# Side-chain substitutions in a minibinder against a Xanthobacter head-tail joining protein

## The target and its site

The target was a head-tail joining protein from Xanthobacter, or possibly one domain of it. Its site combined strand residues Y23, E71, G72, D73 and W97 with loop residues A25, G26, V28, V63 through A70, P88 and M90.

Target sequence: MDAYSAGVDLYFEDPHLGRSALYRAGGVGSGLTVTVVETRSDAEASYGQARVVAETGVFDLRVSEVSAPAEGDTLTFKGRTYVVTGAPVMNAARDVWTLTTRPS

Starting binder sequence: SKKEELKKKAKEILKKMEKLMPKYTKDSVADAFSSFAQIAQRAGKKEAREFISKEANKIIKDFEKYSPEKILEVFKKIVEILVN

Modelled complex:
Amino acid sequence: MDAYSAGVDLYFEDPHLGRSALYRAGGVGSGLTVTVVETRSDAEASYGQARVVAETGVFDLRVSEVSAPAEGDTLTFKGRTYVVTGAPVMNAARDVWTLTTRPS
Amino acid sequence: SKKEELKKKAKEILKKMEKLMPKYTKDSVADAFSSFAQIAQRAGKKEAREFISKEANKIIKDFEKYSPEKILEVFKKIVEILVN
Repeated sequence: MDAYSAGVDLYFEDPHLGRSALYRAGGVGSGLTVTVVETRSDAEASYGQARVVAETGVFDLRVSEVSAPAEGDTLTFKGRTYVVTGAPVMNAARDVWTLTTRPS
Repeated sequence: SKKEELKKKAKEILKKMEKLMPKYTKDSVADAFSSFAQIAQRAGKKEAREFISKEANKIIKDFEKYSPEKILEVFKKIVEILVN
């Protein structure tokens, strides 16, 4: 197995970064427990979009856990449910999806 | 109509992937699956959405094991489900 694949797993499996969440395609069903990393745009969150950023969540999750995310899917994280609000963006290494969400 | 628009979009994605054959990358295939998933979601087709998720996870997890022809066959099946 390549070293890069092992590196991304170390990132998500770091107990300070990765946390369990419940992912539901279309926001329905029992869902799938996945590991996500919550990310934030520190610079843009600071300057003038604070209300919008405070209402949005940005989550990374591995393509191996959810390969075809879509707008309208939901993620329950730390007891709060978020709705995917735009097209998911795959990272350059093609092993991580970044999801922009809002609370439902 | 929204229903006919979604069907047309599904056919357009398939045509794009037919033109891209055999030059599939993990990125292009995952993007296609995600686009089909979005269509299924907007069409309210729960079974289609679930099928797309399962096939995407299977194919992307072991991408190197699937020929472009097999991947296209799955896309054709998805479009058949979405347009009917």

All structures and binding effects described here were predicted by computation, and none was measured in a laboratory. In each round, a script made substitutions in the working design, the best binder up to that point. The first working design was the 84-residue starting minibinder, which could not be placed on the target with confidence.

## Binder helices 2 and 3

In round 1, the binder with A56F was predicted to underperform the working design. A large aromatic ring replaced a methyl group on helix 3. Neither version had a reliable pose, so contacts could not explain the decline.

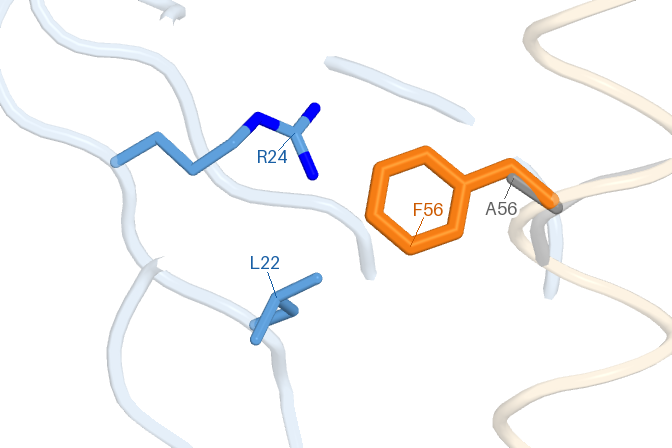
Binder substitution A56F is shown with target L22 and R24, with the old side chain in gray, the new one in orange and target residues in blue. In every panel, a dashed line is a polar contact in that particular model; a bond that most other predictions lack is treated as absent in the text.

Round 2 placed F33I+Q38M on the binder, and predicted binding fell. Helix 2 exchanged an aromatic ring for a branched aliphatic group and a polar amide for a thioether. The binding mode remained unresolved, and the two effects could not be separated.

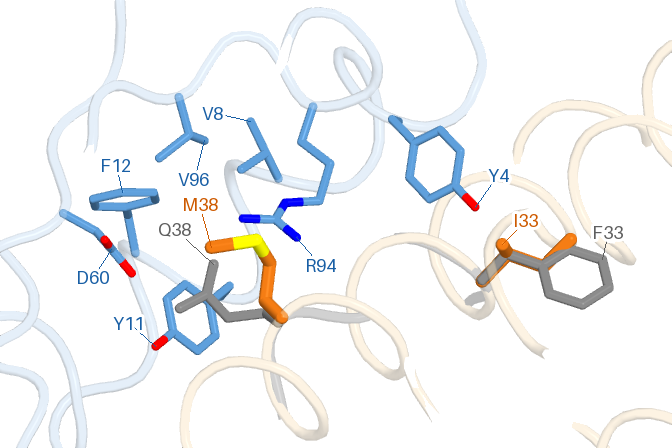
Binder substitutions F33I+Q38M are shown with target residues including Y11, F12, R94 and V96.

Carrying R49Y+A56E in round 3, the binder was expected to be weaker than the working design. Helix 3 lost a positive charge and gained a negative one, but there were no dependable contacts to connect this shift to the result.

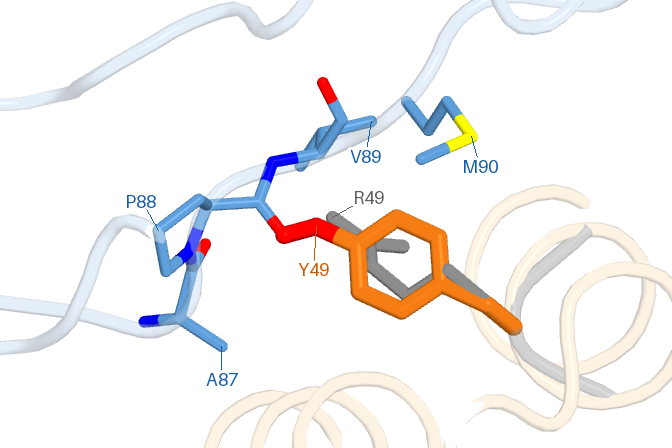
Binder substitution R49Y is shown with target A87, P88, V89 and M90.

Round 4 compared R49V+A56Y with the working design, and the computed outcome was negative for binding. The same helix 3 positions now held a short hydrophobic branch and a bulky phenol. This combination also lacked a defined interface.

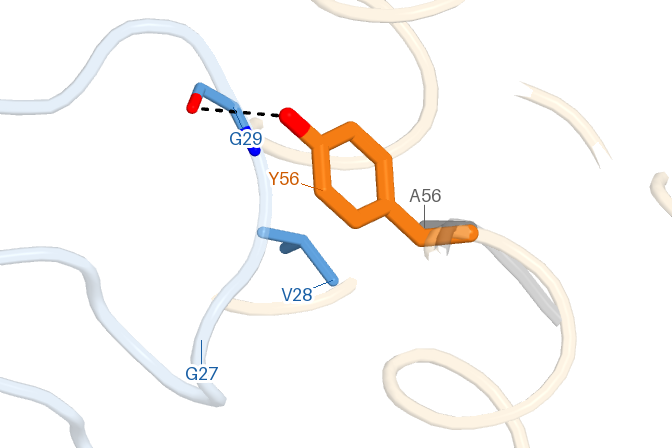
Binder substitution A56Y is shown with target G27, V28 and G29.

In round 5, our model estimated that D27R+R49Y diminished binding. The pair reversed a charge on helix 2 and removed the arginine from helix 3. The binder's placement stayed uncertain, leaving the cause unknown.

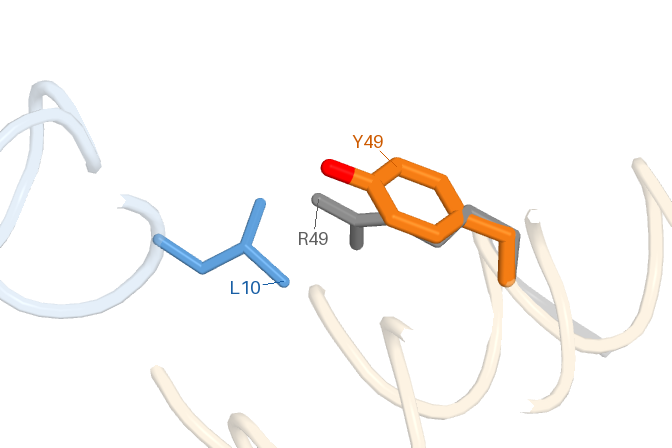
Binder substitution R49Y is shown with target L10.

For binding to the target, Q41N+S53H in round 6 was predicted to be detrimental. It shortened an amide side chain on helix 2 and replaced a small hydroxyl with an imidazole ring on helix 3. No trustworthy pose emerged to distinguish their effects.

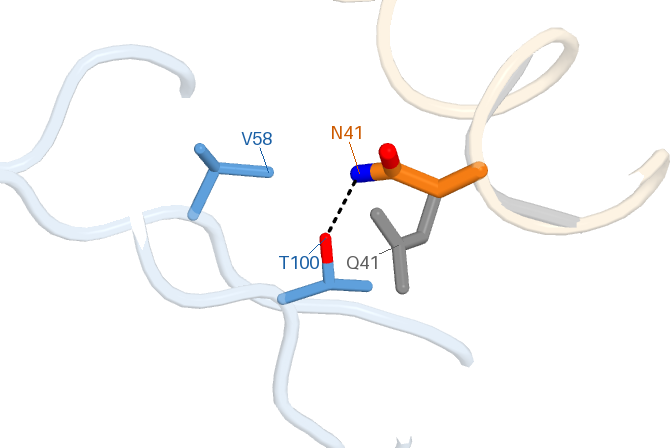
Binder substitution Q41N is shown with target V58 and T100.

The binder with R49M+A56G, in round 7, fell short of the working design in predicted binding. Methionine kept a long side chain on helix 3 without the charge, while glycine tends to destabilize helices. Either could have mattered, but no contacts were established.

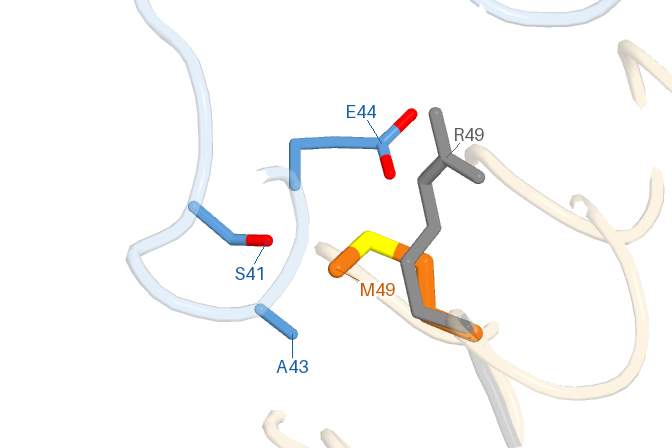
Binder substitution R49M is shown with target S41, A43 and E44.

Round 8 introduced R49L alone, and modelled binding went down. Leucine suits a helix but cannot form arginine's salt bridges or side-chain hydrogen bonds. Although no pose was resolved, the result suggested that arginine served this helix 3 position better.

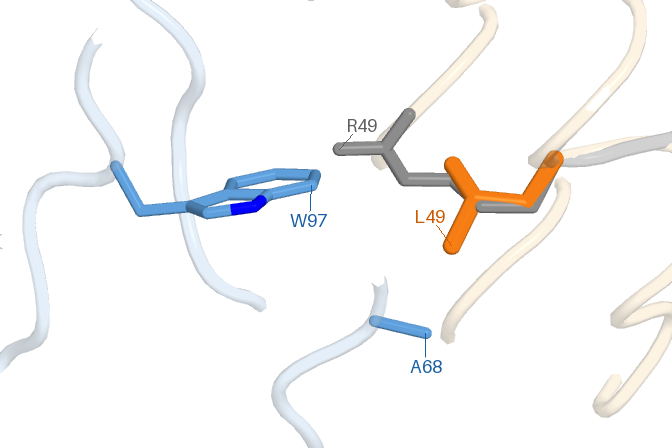
Binder substitution R49L is shown with target A68 and W97.

With D27G+S34E in round 9, the binder was again predicted to be weaker than the working design. Helix 2 lost one carboxylate and gained another about two turns along. No reliable contacts accounted for the loss, and the starting sequence remained the working design.

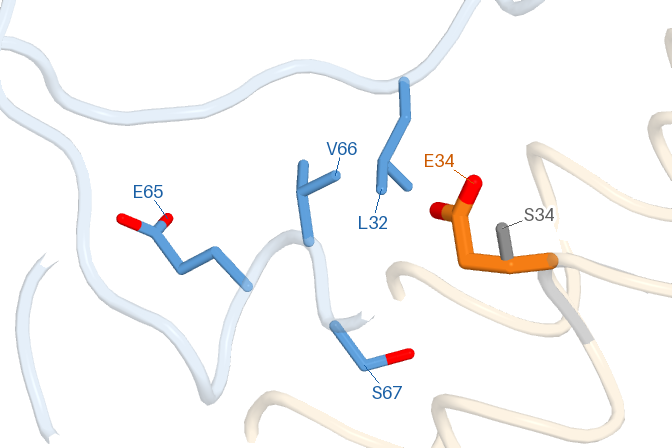
Binder substitution S34E is shown with target L32, E65, V66 and S67.

## Binder position 41 and accompanying positions

Round 10 tested Q41D, and the computed effect on binding was negative. A neutral amide on helix 2 became a shorter, negatively charged carboxylate. The binder still had no settled position on the target.

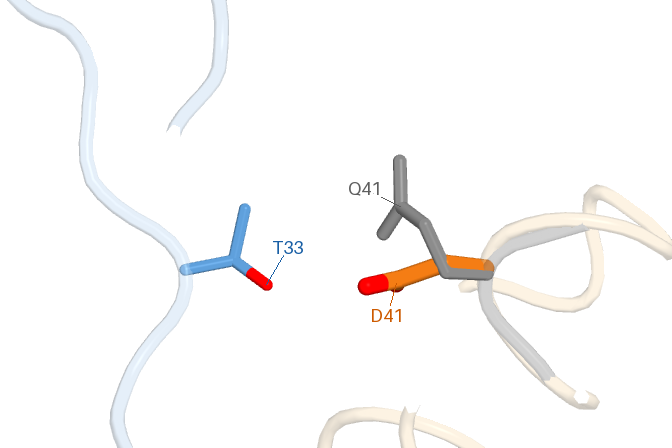
Binder substitution Q41D is shown with target T33.

In round 11, our model estimated that Q41N greatly boosted binding, and this variant became the working design. Where Q41 had no assignable contacts, binder N41 hydrogen-bonded to the backbone of target E71 and to target D73, and rested against target G72.

In this now well-defined pose, binder Q38 hydrogen-bonded to target E71. On helix 3, binder R49 formed a salt bridge with target D73, and binder N57 hydrogen-bonded to target S67.

Asparagine probably combined suitable reach with suitable chemistry. Glutamine has the same amide but is one methylene longer, while aspartate has the same length but lacks a hydrogen-bond donor and would place negative charge beside target D73. Because Q41N had also been present in round 6, S53H apparently cancelled its benefit there.

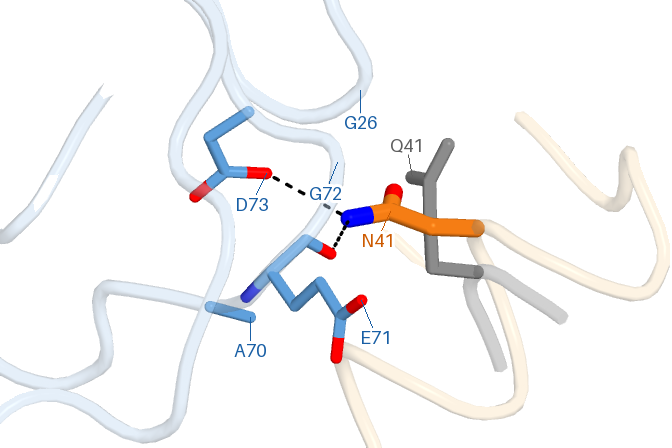
Binder substitution Q41N is shown with target G26, A70, E71, G72 and D73.

For binding, Q38K+N41K in round 12 was predicted to be strongly detrimental. Binder Q38 had lain against target E71 and hydrogen-bonded to it, while binder N41 had engaged target E71 through D73. With both lysines, the pose was no longer dependable. Positive charge might seem suited to this acidic strand, but here it apparently could not replace the fit of the amides.

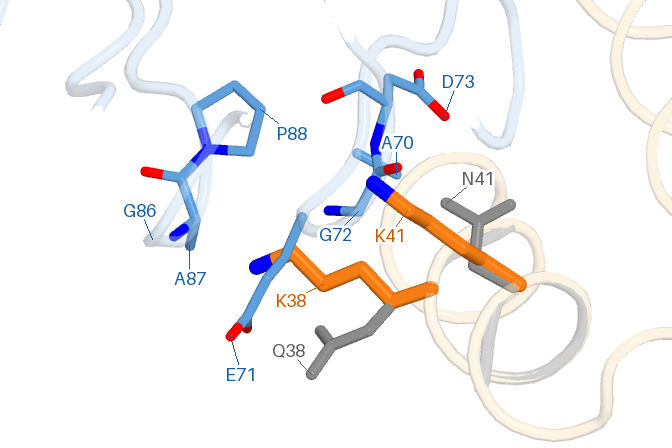
Binder substitutions Q38K+N41K are shown with target residues including E71, G72 and D73.

In round 13, the binder with N41D+A56G was predicted to underperform the working design by a wide margin, and its pose became uncertain. Aspartate removed the amide donor facing target E71 and D73 and plausibly introduced repulsion, consistent with round 10. Binder A56 had only grazed target S67 and A68, but glycine could also have loosened helix 3.

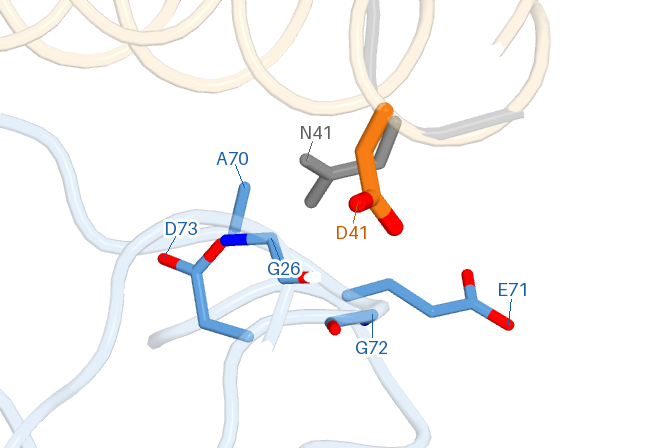
Binder substitution N41D is shown with target G26, A70, E71, G72 and D73.

## Binder positions 26, 30 and 49

Round 14 placed K26L+R49Y on the binder, and predicted binding dropped sharply. Binder R49 had lain against target A25, hydrogen-bonded to the backbone of target A68 and paired with target D73. Tyrosine could not supply that salt bridge, and no clear pose survived. Binder K26, on helix 2, had only brushed target R94, so the arginine was the likelier cause, although it was not tested separately.

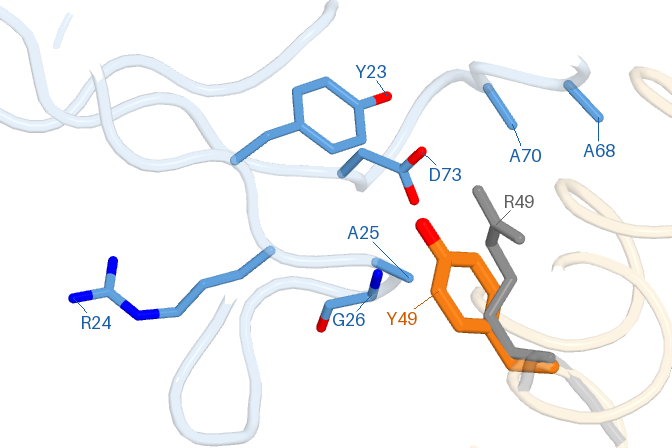
Binder substitution R49Y is shown with target residues including A25, A68 and D73.

Carrying A30V+R49Q in round 15, the binder was expected to be far weaker than the working design. Glutamine retained hydrogen-bonding ability but lacked the charge and reach that binder R49 had offered target D73. On helix 2, binder A30 had sat against target W97, where a branched valine may have been too bulky. The interface became unresolved, and either substitution could have been responsible.

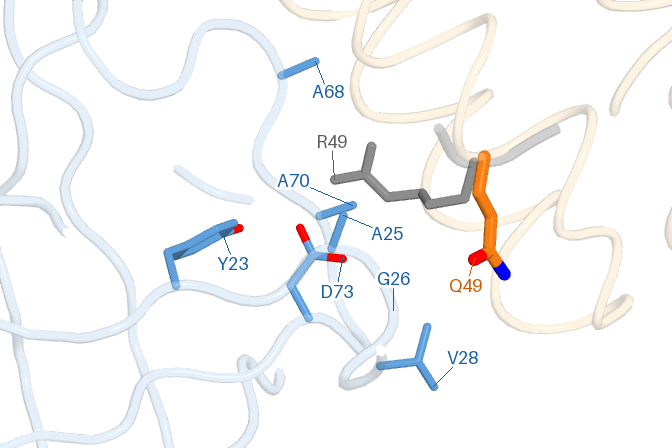
Binder substitution R49Q is shown with target residues including A25, A68 and D73.

## Binder position 57 and helix 2

Round 16 compared A37S+N57D with the working design, and the computed outcome was strongly negative for binding. Binder N57 had hydrogen-bonded to both the backbone and side chain of target S67, and aspartate removed its side-chain donor. Serine added polarity where binder A37 had lightly met target A68 and A70. Both were plausible costs, and the variant could not be positioned reliably.

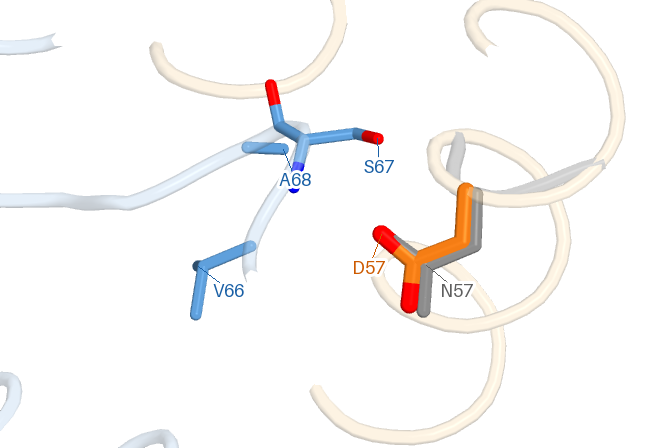
Binder substitution N57D is shown with target V66, S67 and A68.

In round 17, our model estimated that N41Y+N57S greatly diminished binding. The pair removed the binder's amides facing target E71 through D73 and target S67, and the defined pose was lost. Tyrosine may have been too large for the space beside target G72, and serine too short to reach target S67.

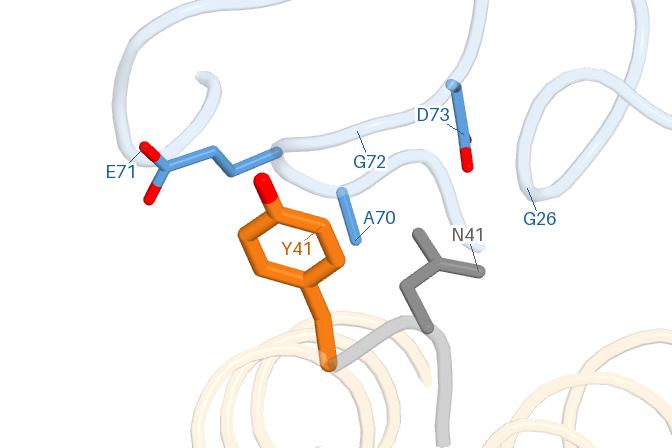
Binder substitution N41Y is shown with target G26, A70, E71, G72 and D73.

For binding to the target, D31E+N57Q in round 18 was predicted to be beneficial, and both substitutions entered the working design. Binder Q57 kept the hydrogen bonds that N57 had made to target S67 and added one to the backbone of target S64. Binder D31 had made marginal contact with target W97, whereas E31 had no persistent target partner.

The longer amide's reach along the loop offered the most direct explanation. However, glutamate generally favors helices more than aspartate does, and neither substitution was tested alone.

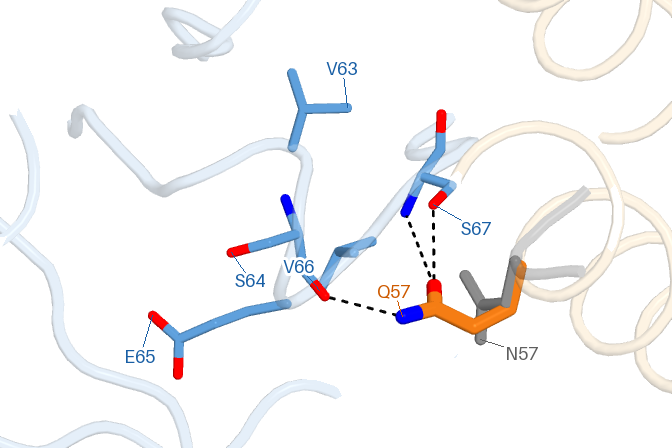
Binder substitution N57Q is shown with target V63, S64, E65, V66 and S67.

## Binder positions 27 and 49

In round 19, the binder with D27E+R49K was predicted to fall far below the working design, and it lost its defined pose. Binder D27 had been only in slight contact with target M90. Lysine preserved the charge of binder R49 but not its broad guanidinium group, which had bridged target D73 and the backbone of target A68. This suggested that charge alone was insufficient, though D27E may have contributed.

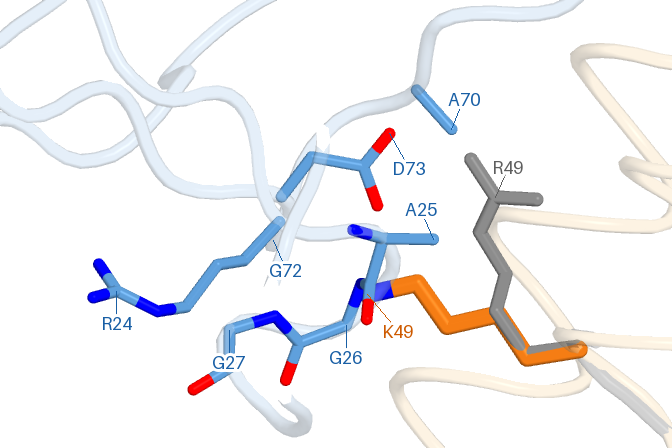
Binder substitution R49K is shown with target residues including A25, A70 and D73.

## The complete interface

The best design overall came from round 18 and carried D31E+Q41N+N57Q. Its interface was modelled with confidence, and its predicted binding was far better than that of the starting binder.

Final binder sequence: SKKEELKKKAKEILKKMEKLMPKYTKDSVAEAFSSFAQIANRAGKKEAREFISKEAQKIIKDFEKYSPEKILEVFKKIVEILVN

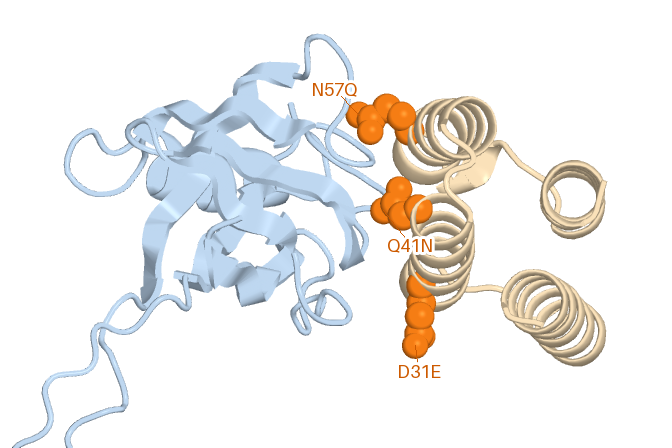
The final complex is shown with the target in pale blue, the binder in pale orange and the side chains of D31E+Q41N+N57Q as orange spheres.

The predictions favored precisely sized polar side chains against the target's acidic strand and the loop preceding it. The clearest preference was for asparagine at binder position 41, a short, neutral amide facing target E71, G72 and D73. Binder Q38 supported it at target E71, and arginine at binder position 49 linked target D73 to the A68 backbone. An amide also suited binder position 57, where the best design used glutamine to reach target S64 and S67.

Around these positions, the small binder A30 nestled against target M90 and W97, and binder S34 hydrogen-bonded to the backbone of target P69. Binder K46 lay against target V28, and binder I60 against target S67. None of these was varied alone, so their requirements were less certain.

The predictions disfavored aspartate or longer side chains at binder position 41, every tested replacement of R49, aspartate or serine at position 57, and histidine at position 53. Much of that evidence came from paired substitutions. Overall, the models favored amides of the appropriate length and a well-placed arginine over added bulk or simple charge matching.